The target was a bacterial DUF3791 domain-containing protein.

Target sequence: MNKETFSFVIYMIHACANKWGKLPSEVYHLLSKADCIDKFLVLHFDVLHTQSTSYIVDDIKEYLEVRGVNL

Starting nanobody (VHH) sequence: QVQLVETGGGLVQPGGSLRLSCAASGFTFSKHDMGWARQVPGKGLEWVSYISVELPEIYQSSVKGRFTISRDNAKSTVYLQMNSLKPEDTAVYYCARHVFYYDSSGEPIMGIYWGQGTQVTVSS

Modelled complex:
């Protein structure tokens, strides 16, 4: 994982944590259950990082829900 | 008051090793991402390594395999083990504490607190 993608992943963990009222560590565990970091955030970095933070947070929530991971 | 104090710099020959330490105080160390950056003569500040609370450690490509970042939460200390040192590694090395703030729209902003730096010189 390069620096830009790594920074994006860290940024999105904290954005989700703030919006969902959770600790960053709790968000990391939720994302890990659905392999969201590698299969969504890293894989689609080139498209995702151009979008608004709020839009991406909602996309992550949908990604998790489709895979049976609830907030 | 947040304090970051780097030690372990010095003069070393090419191929040698050094271990930098950064003693931290004034915050809950175990909850913060930490890192190292360096100021290379004639160039800007560049990142070297980052140690996250959540994710695996990451390295600049030029130091990967030679440098190892680690942390000891009981001692509130972050380390940089530097092996196989080269003249191009000559720089002032700074410890960094990463802090997340949220702006009025709830977006994270990453702040950085820097130490004073420690000089590393690799020369024959």
């Amino acid at each position: 994982m390069n620096k830009e993608t790594f920074s994006f992943v860290i940024y999105m963990i904290h954005a989700c944590a703030n919006k969902w009222g959770k600790l960053p560590s709790e968000v990391y565990h939720l994302l890990s259950k659905a392999d969201c970091i590698d299969k969504f955030l890293v894989l689609h970095f080139d498209v995702l990082h151009t979008q608004s933070t709020s839009y991406i947070v909602d996309d992550i929530k949908e990604y998790l829900e489709v895979r049976g991971v609830n907030l | 008051q947040v304090q970051l104090v780097e030690t372990g710099g010095g003069l070393v020959q090419p191929g040698g090793s050094l271990r930098l330490s950064c003693a931290a105080s004034g915050f809950t160390f175990s909850k913060h991402d930490m890192g190292w950056a360096r100021q290379v003569p004639g160039k800007g500040l560049e990142w070297v390594s980052y140690i996250s609370v959540e994710l695996p450690e990451i390295y600049q490509s030029s130091v990967k395999g030679r440098f190892t970042i680690s942390r000891d939460n009981a001692k509130s200390t972050v380390y940089l083990q530097m092996n196989s040192l080269k003249p191009e590694d000559t720089a002032v090395y700074y410890c960094a504490r990463h802090v997340f703030y949220y702006d009025s729209s709830g977006e994270p902003i990453m702040g950085i607190y820097w130490g004073q730096g420690t000089q590393v010189t690799v020369s024959s």

All structures and binding effects described here were predicted by computation, and none was measured.

The first design carried Tyr50Met in the binder's CDR2 (numbering is sequential along each chain), and it was computed to be unfavorable relative to the start. Tyr50 had rested against the target's Phe6, whereas the methionine variant could not be placed on the target with confidence. A flexible chain may have been a poor substitute for a flat ring beside another aromatic residue. The starting sequence remained the working design.

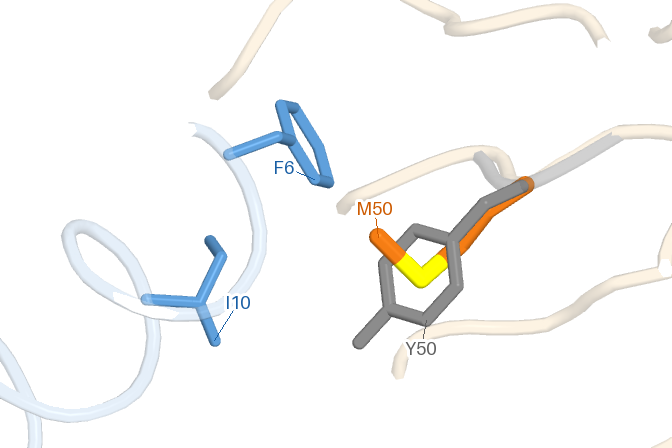
Tyr50Met is overlaid on the earlier pose near target Phe6 and Ile10, with the old side chain in gray, the new one in orange and target residues in blue. Dashes in these pictures mark polar contacts in a single prediction; some don't hold up in repeat predictions, and the text doesn't count them.

Glu54Gln, also in CDR2, was computed to be unfavorable. The glutamate had lain against Pro24 and Tyr28 of the target, and no reliable pose emerged with glutamine. Because this swap kept the side chain's size while removing its negative charge, the carboxylate may have mattered, although the starting contacts did not show why.

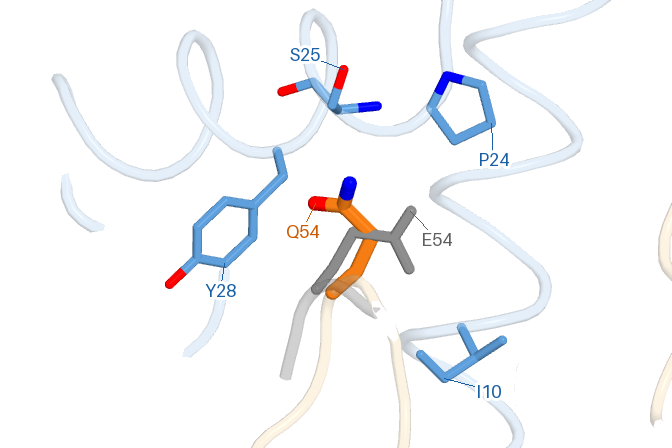
Glu54Gln is superimposed on the earlier pose, with target Ile10, Pro24, Ser25 and Tyr28.

At the next CDR2 position, Leu55Val gave an unfavorable computed result. Leucine had reached a hydrophobic patch made of the target's Phe6, Val9, Ile10 and Tyr28. Valine is also nonpolar, but it is shorter and branches closer to the backbone, so it perhaps could not span that patch. The modelled complex was too uncertain to confirm this.

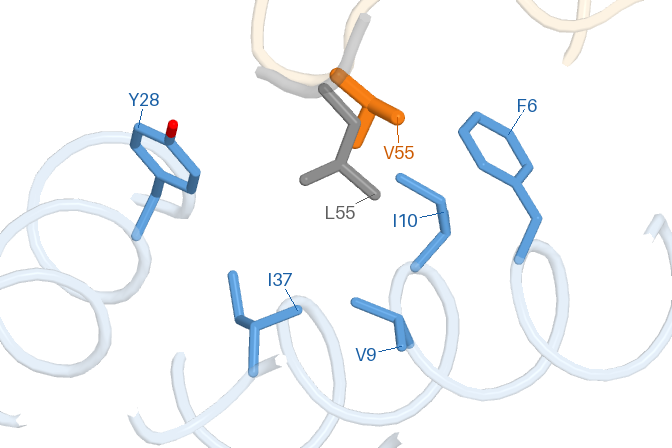
Leu55Val is laid onto the earlier pose among target Phe6, Val9, Ile10, Tyr28 and Ile37.

The Tyr50Asn design was computed to be unfavorable. A small polar amide replaced the CDR2 ring that had met target Phe6, and the binder's placement became uncertain. Neither nonpolar methionine nor polar asparagine had stood in for tyrosine, which suggested that the size and shape of the ring were important here.

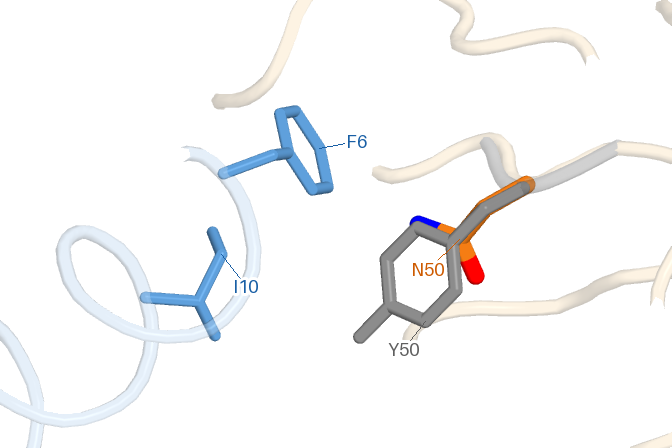
Tyr50Asn is shown on the earlier pose beside target Phe6 and Ile10.

Pro56Phe, in CDR2, was computed to be favorable. Proline had only grazed the target's Phe6, but phenylalanine settled against its Ile13, Pro24, Ser25 and Tyr28. A broad nonpolar ring suits such a mix of aliphatic and aromatic surfaces, and covering them was a likely source of the gain.

The binder also shifted on the target. Its framework residue Trp47 moved from target Lys3 to Met1 and Phe6, and its Tyr50 picked up target Ile10. In exchange, binder Glu54 left target Tyr28, and binder Leu55 left target Phe6. One swap had thus rearranged contacts well beyond its own position. Phe56 was carried forward in the working design.

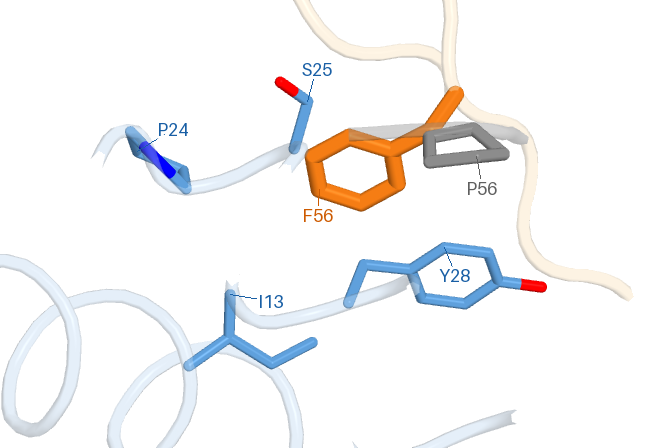
Pro56Phe is shown with the old binder laid onto the new pose, near target Ile13, Pro24, Ser25 and Tyr28.

Compared with this new working design, Phe56Ile was computed to be unfavorable. The ring had covered target Ile13, Pro24, Ser25 and Tyr28, while isoleucine yielded no dependable arrangement of the complex. Hydrophobicity alone was apparently insufficient, perhaps because a compact, branched side chain lacks the reach and flat face of a ring.

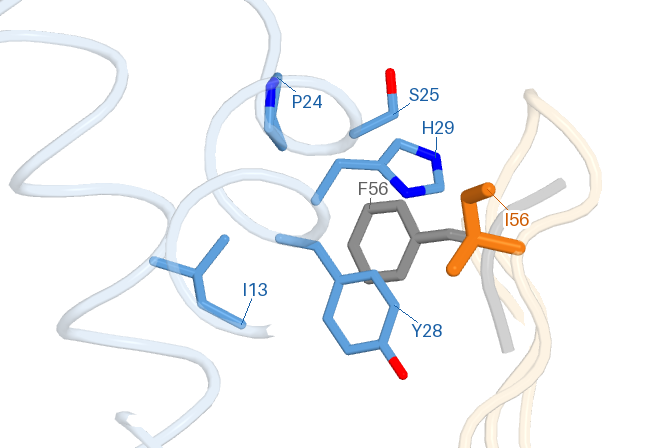
Phe56Ile appears with target Ile13, Pro24, Ser25, Tyr28 and His29.

For the CDR2 swap Glu54Val, the computed effect was unfavorable. In the shifted pose, Glu54 had leaned on the target's Ser25 and formed hydrogen bonds to both its side chain and its backbone. Valine's side chain can form neither bond, and its variant had no trustworthy pose. Together with the earlier glutamine result, obtained before the shift, this suggested a preference for the carboxylate.

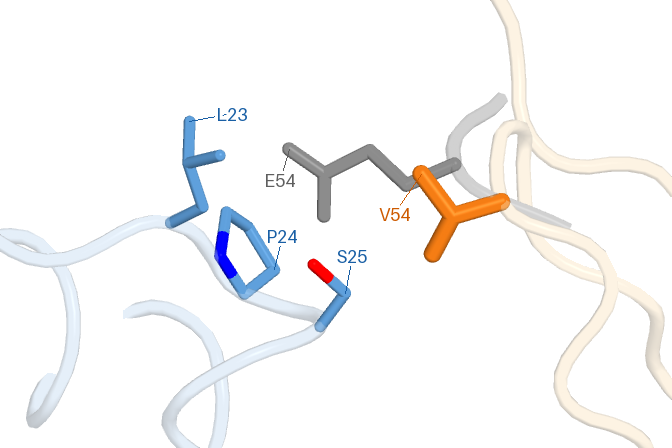
Glu54Val is drawn beside target Leu23, Pro24 and Ser25.

His98Phe, in CDR3, was computed to be strongly favorable. Histidine had contacted the target's Phe6, whereas phenylalanine lay against its Ile10. The swap preserved an aromatic ring while removing polar nitrogens, which are costly to bury without partners, and this plausibly suited the nonpolar face of the target helix.

Elsewhere, binder Ile58 moved from target Tyr28 to Phe6, and binder Ser61 gained a hydrogen bond to the backbone of target Met1. The binder's Trp47 lost touch with Met1, and its Glu57 gave up a backbone hydrogen bond to Tyr28. Phe98 joined Phe56 in the working design.

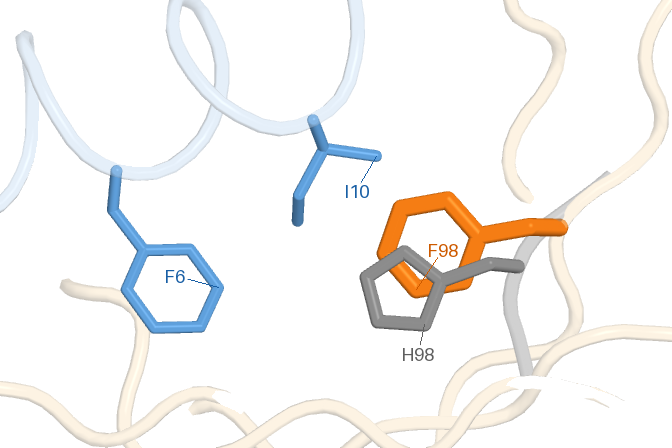
His98Phe is shown next to target Phe6 and Ile10.

Further along CDR3, Phe100Asp was computed to be strongly unfavorable. Phenylalanine had pressed against target Ile10 and His14, but aspartate kept no consistent contact. The hydrogen bonds from binder Ser61 to target Met1 and from the backbone of binder Gly106 to target Asn18 also disappeared, as did the contact of binder Glu107 with target Thr53. A short, charged side chain probably left the helix face uncovered and loosened the neighboring loop.

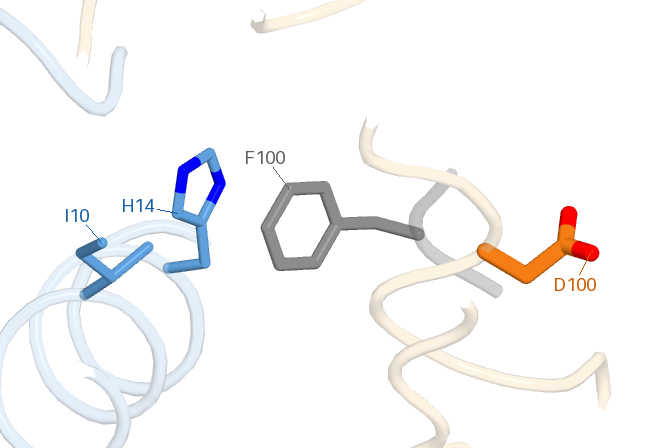
Phe100Asp is pictured with target Ile10 and His14.

The computed effect of Pro108Leu, another CDR3 swap, was favorable. Proline had touched the target's Tyr11 and Ala15. Leucine kept both contacts, added target His14 and formed a hydrogen bond to Tyr11 through its own backbone. Leucine offers more reach, a less constrained backbone and an amide hydrogen that proline lacks, and any of these could have helped.

Nearby, binder Tyr102 gained a hydrogen bond to target Asn18, and binder Met110 met target Tyr11. The binder's Ser61 and Gly106 lost their hydrogen bonds to the target, and its Phe100 drew away from target Ile10. Leu108 was kept in the working design alongside Phe56 and Phe98.

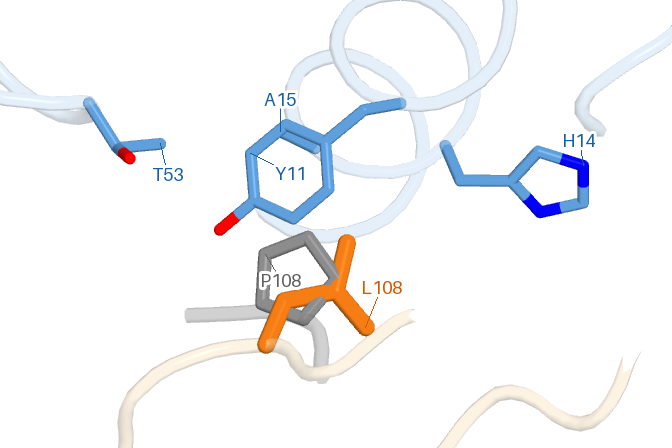
Pro108Leu is shown among target Tyr11, His14, Ala15 and Thr53.

Back in CDR2, Phe56Tyr was computed to be unfavorable. Tyrosine touched the same target residues as phenylalanine, namely Ile13, Pro24, Ser25 and Tyr28, and binder Ser61 even regained its hydrogen bond to the backbone of target Met1. The contacts therefore did not explain the result. One possibility was that the added hydroxyl was poorly accommodated in a mostly nonpolar site.

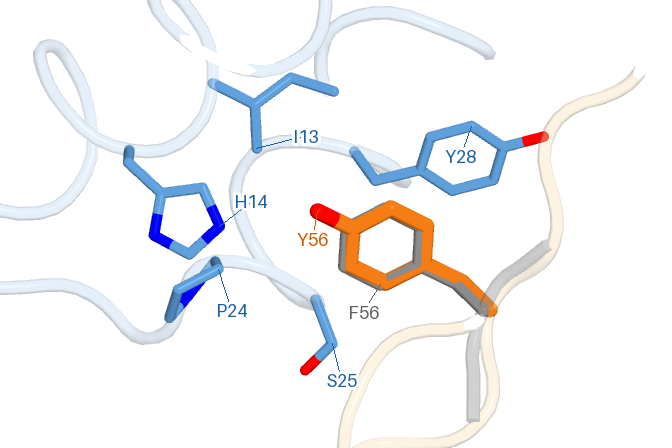
Phe56Tyr is drawn with target Ile13, His14, Pro24, Ser25 and Tyr28.

The neighboring swap Glu57Ser was computed to be essentially neutral. Both glutamate and serine merely brushed the target's Tyr28, so side-chain length and charge seemed to matter little at this CDR2 position. The working design retained Glu57.

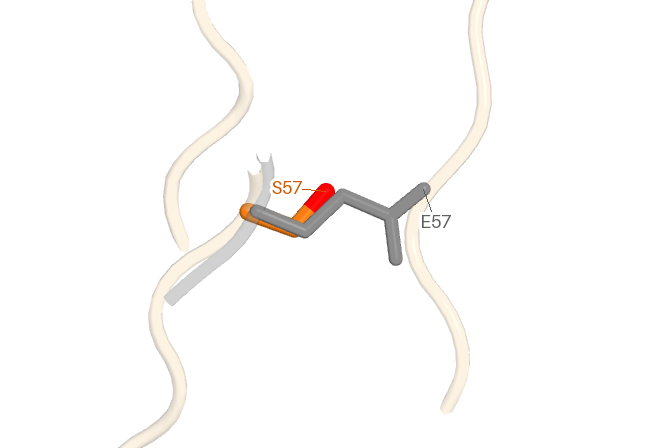
Glu57Ser is shown alone, with no target residue close enough to be drawn.

Tyr102His, in CDR3, made no appreciable computed difference. Tyrosine had both rested on the target's Asn18 and hydrogen-bonded to it, while histidine hardly reached it. That interaction apparently contributed little overall, perhaps because an exposed amide can bond to water instead. Tyr102 stayed in place.

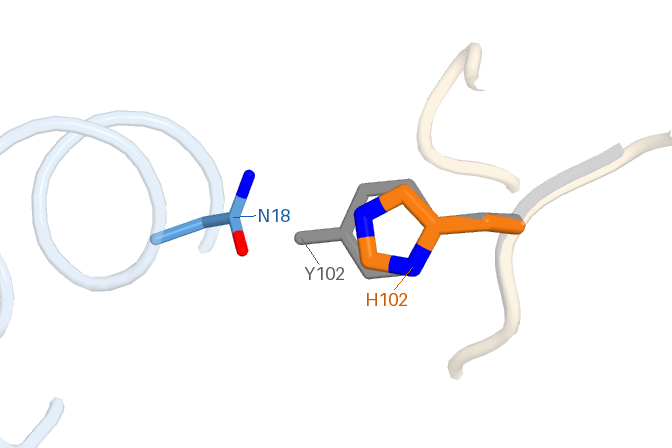
Tyr102His appears beside target Asn18.

The design with Ile109Leu in CDR3 was computed to be unfavorable. Each isomer made only glancing contact with target Tyr11, so the interface offered no clear explanation. Moving the side chain's branch point might have altered how the loop supported the binder's Leu108 and Met110 on either side.

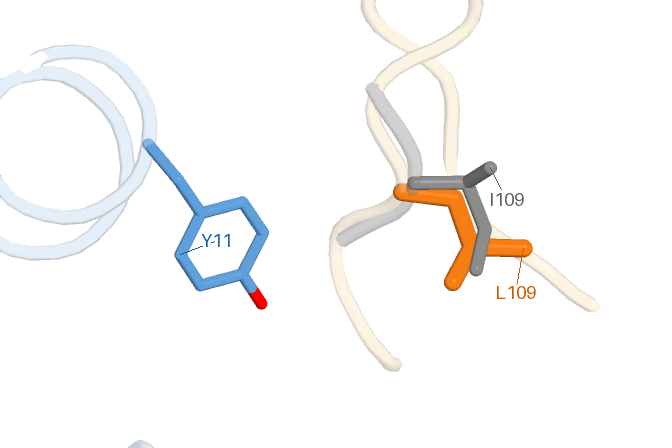
Ile109Leu is shown near target Tyr11.

One residue further on, Met110Ile had a strongly unfavorable computed effect. Methionine had stretched across the target's Ser7, Ile10 and Tyr11, whereas isoleucine reached only Tyr11. Binder Phe100 regained contact with target Ile10, but this did not compensate. A long, unbranched and flexible side chain seemed better able to follow the helix surface from one turn to the next.

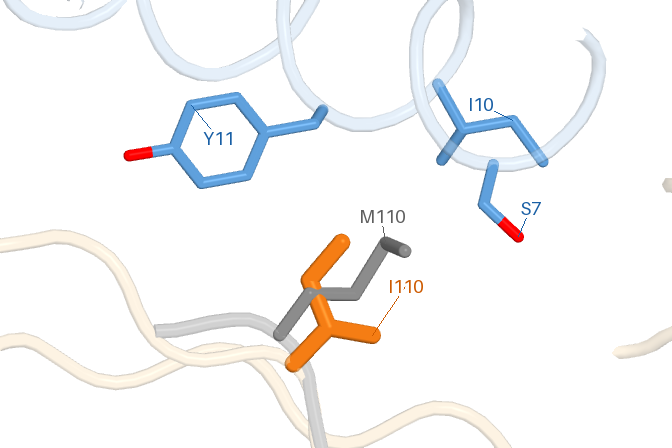
Met110Ile is pictured against target Ser7, Ile10 and Tyr11.

Tyr102Asn was computed to be about neutral. Like histidine, asparagine only skimmed target Asn18, giving up the packing and hydrogen bond made by tyrosine. Two different replacements had now been tolerated at this CDR3 position, a reminder that a hydrogen bond in a model need not add much predicted affinity. The working design again kept Tyr102.

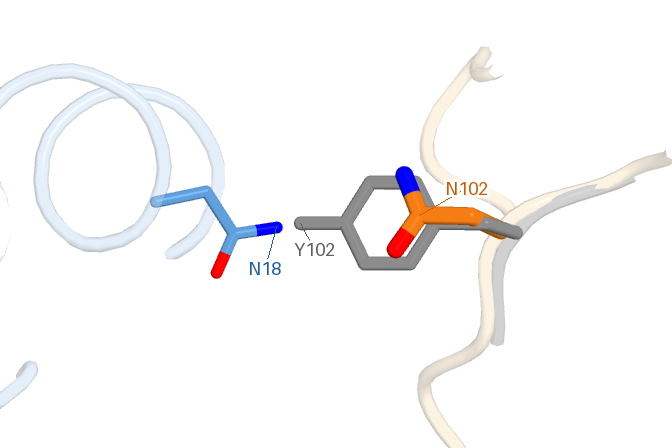
Tyr102Asn is drawn next to target Asn18.

Phe56Leu, in CDR2, was computed to be strongly unfavorable. Leucine held on to the target's Ser25 and Tyr28 but lost its Ile13 and Pro24. Binder Glu54 also lost both hydrogen bonds and its packing with Ser25, which suggested that the ring had helped to position the surrounding loop. With isoleucine and tyrosine also ranking lower, this site appeared to prefer a full aromatic ring without a hydroxyl.

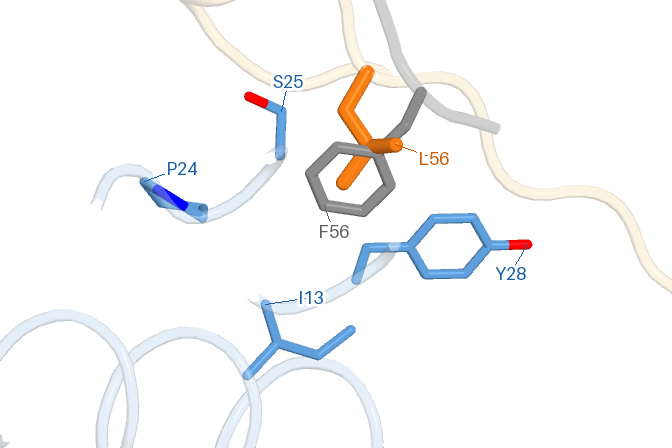
Phe56Leu is shown with target Ile13, Pro24, Ser25 and Tyr28.

The best design overall combined Pro56Phe, His98Phe and Pro108Leu. It was computed to be far more favorable than the start, and its interface was predicted with confidence.

Final nanobody sequence: QVQLVETGGGLVQPGGSLRLSCAASGFTFSKHDMGWARQVPGKGLEWVSYISVELFEIYQSSVKGRFTISRDNAKSTVYLQMNSLKPEDTAVYYCARFVFYYDSSGELIMGIYWGQGTQVTVSS

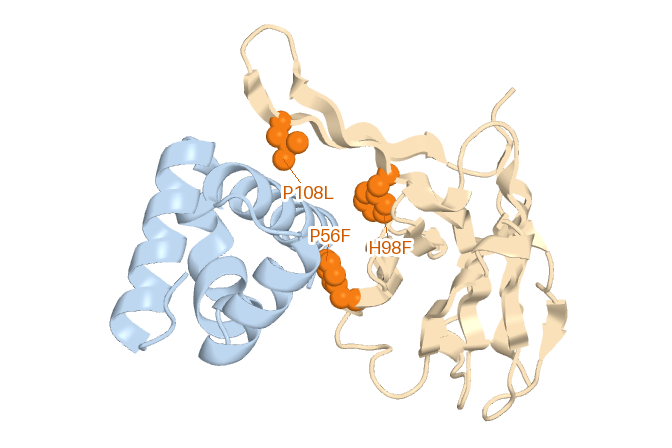
The whole final complex is shown with the target in pale blue, the binder in pale orange and the side chains from Pro56Phe, His98Phe and Pro108Leu as orange spheres.

Taken together, the predictions favored a binder that covered the target's helical face from Phe6 to Ala15 with large, mostly nonpolar side chains. In CDR3, this meant Phe98 on target Ile10, Phe100 on target His14, Leu108 on target Tyr11, His14 and Ala15, and a flexible Met110 across target Ser7, Ile10 and Tyr11. In CDR2, it meant an aromatic Tyr50 against target Phe6 and Ile10 with a hydrogen bond to His14, a plain phenyl ring at position 56 against target Ile13, Pro24, Ser25 and Tyr28, and Glu54 hydrogen-bonded to target Ser25.

The final model also had binder Asp33 hydrogen-bonded to target His14, binder Ile58 against target Phe6, and binder Trp47 against target Lys3 and Phe6 with a hydrogen bond to Ser7, although no swap tested these positions. Binder positions 57 and 102 tolerated the smaller polar residues tried there.

The predictions weighed most heavily against aspartate at binder position 100, isoleucine at 110 and leucine at 56. They also disfavored isoleucine or tyrosine at 56, losing the ring at 50 or the carboxylate at 54, leucine at 109 and, in the starting pose, shortening Leu55. What they favored was hydrophobic bulk of a particular shape and reach, for which even close chemical relatives were often poor substitutes.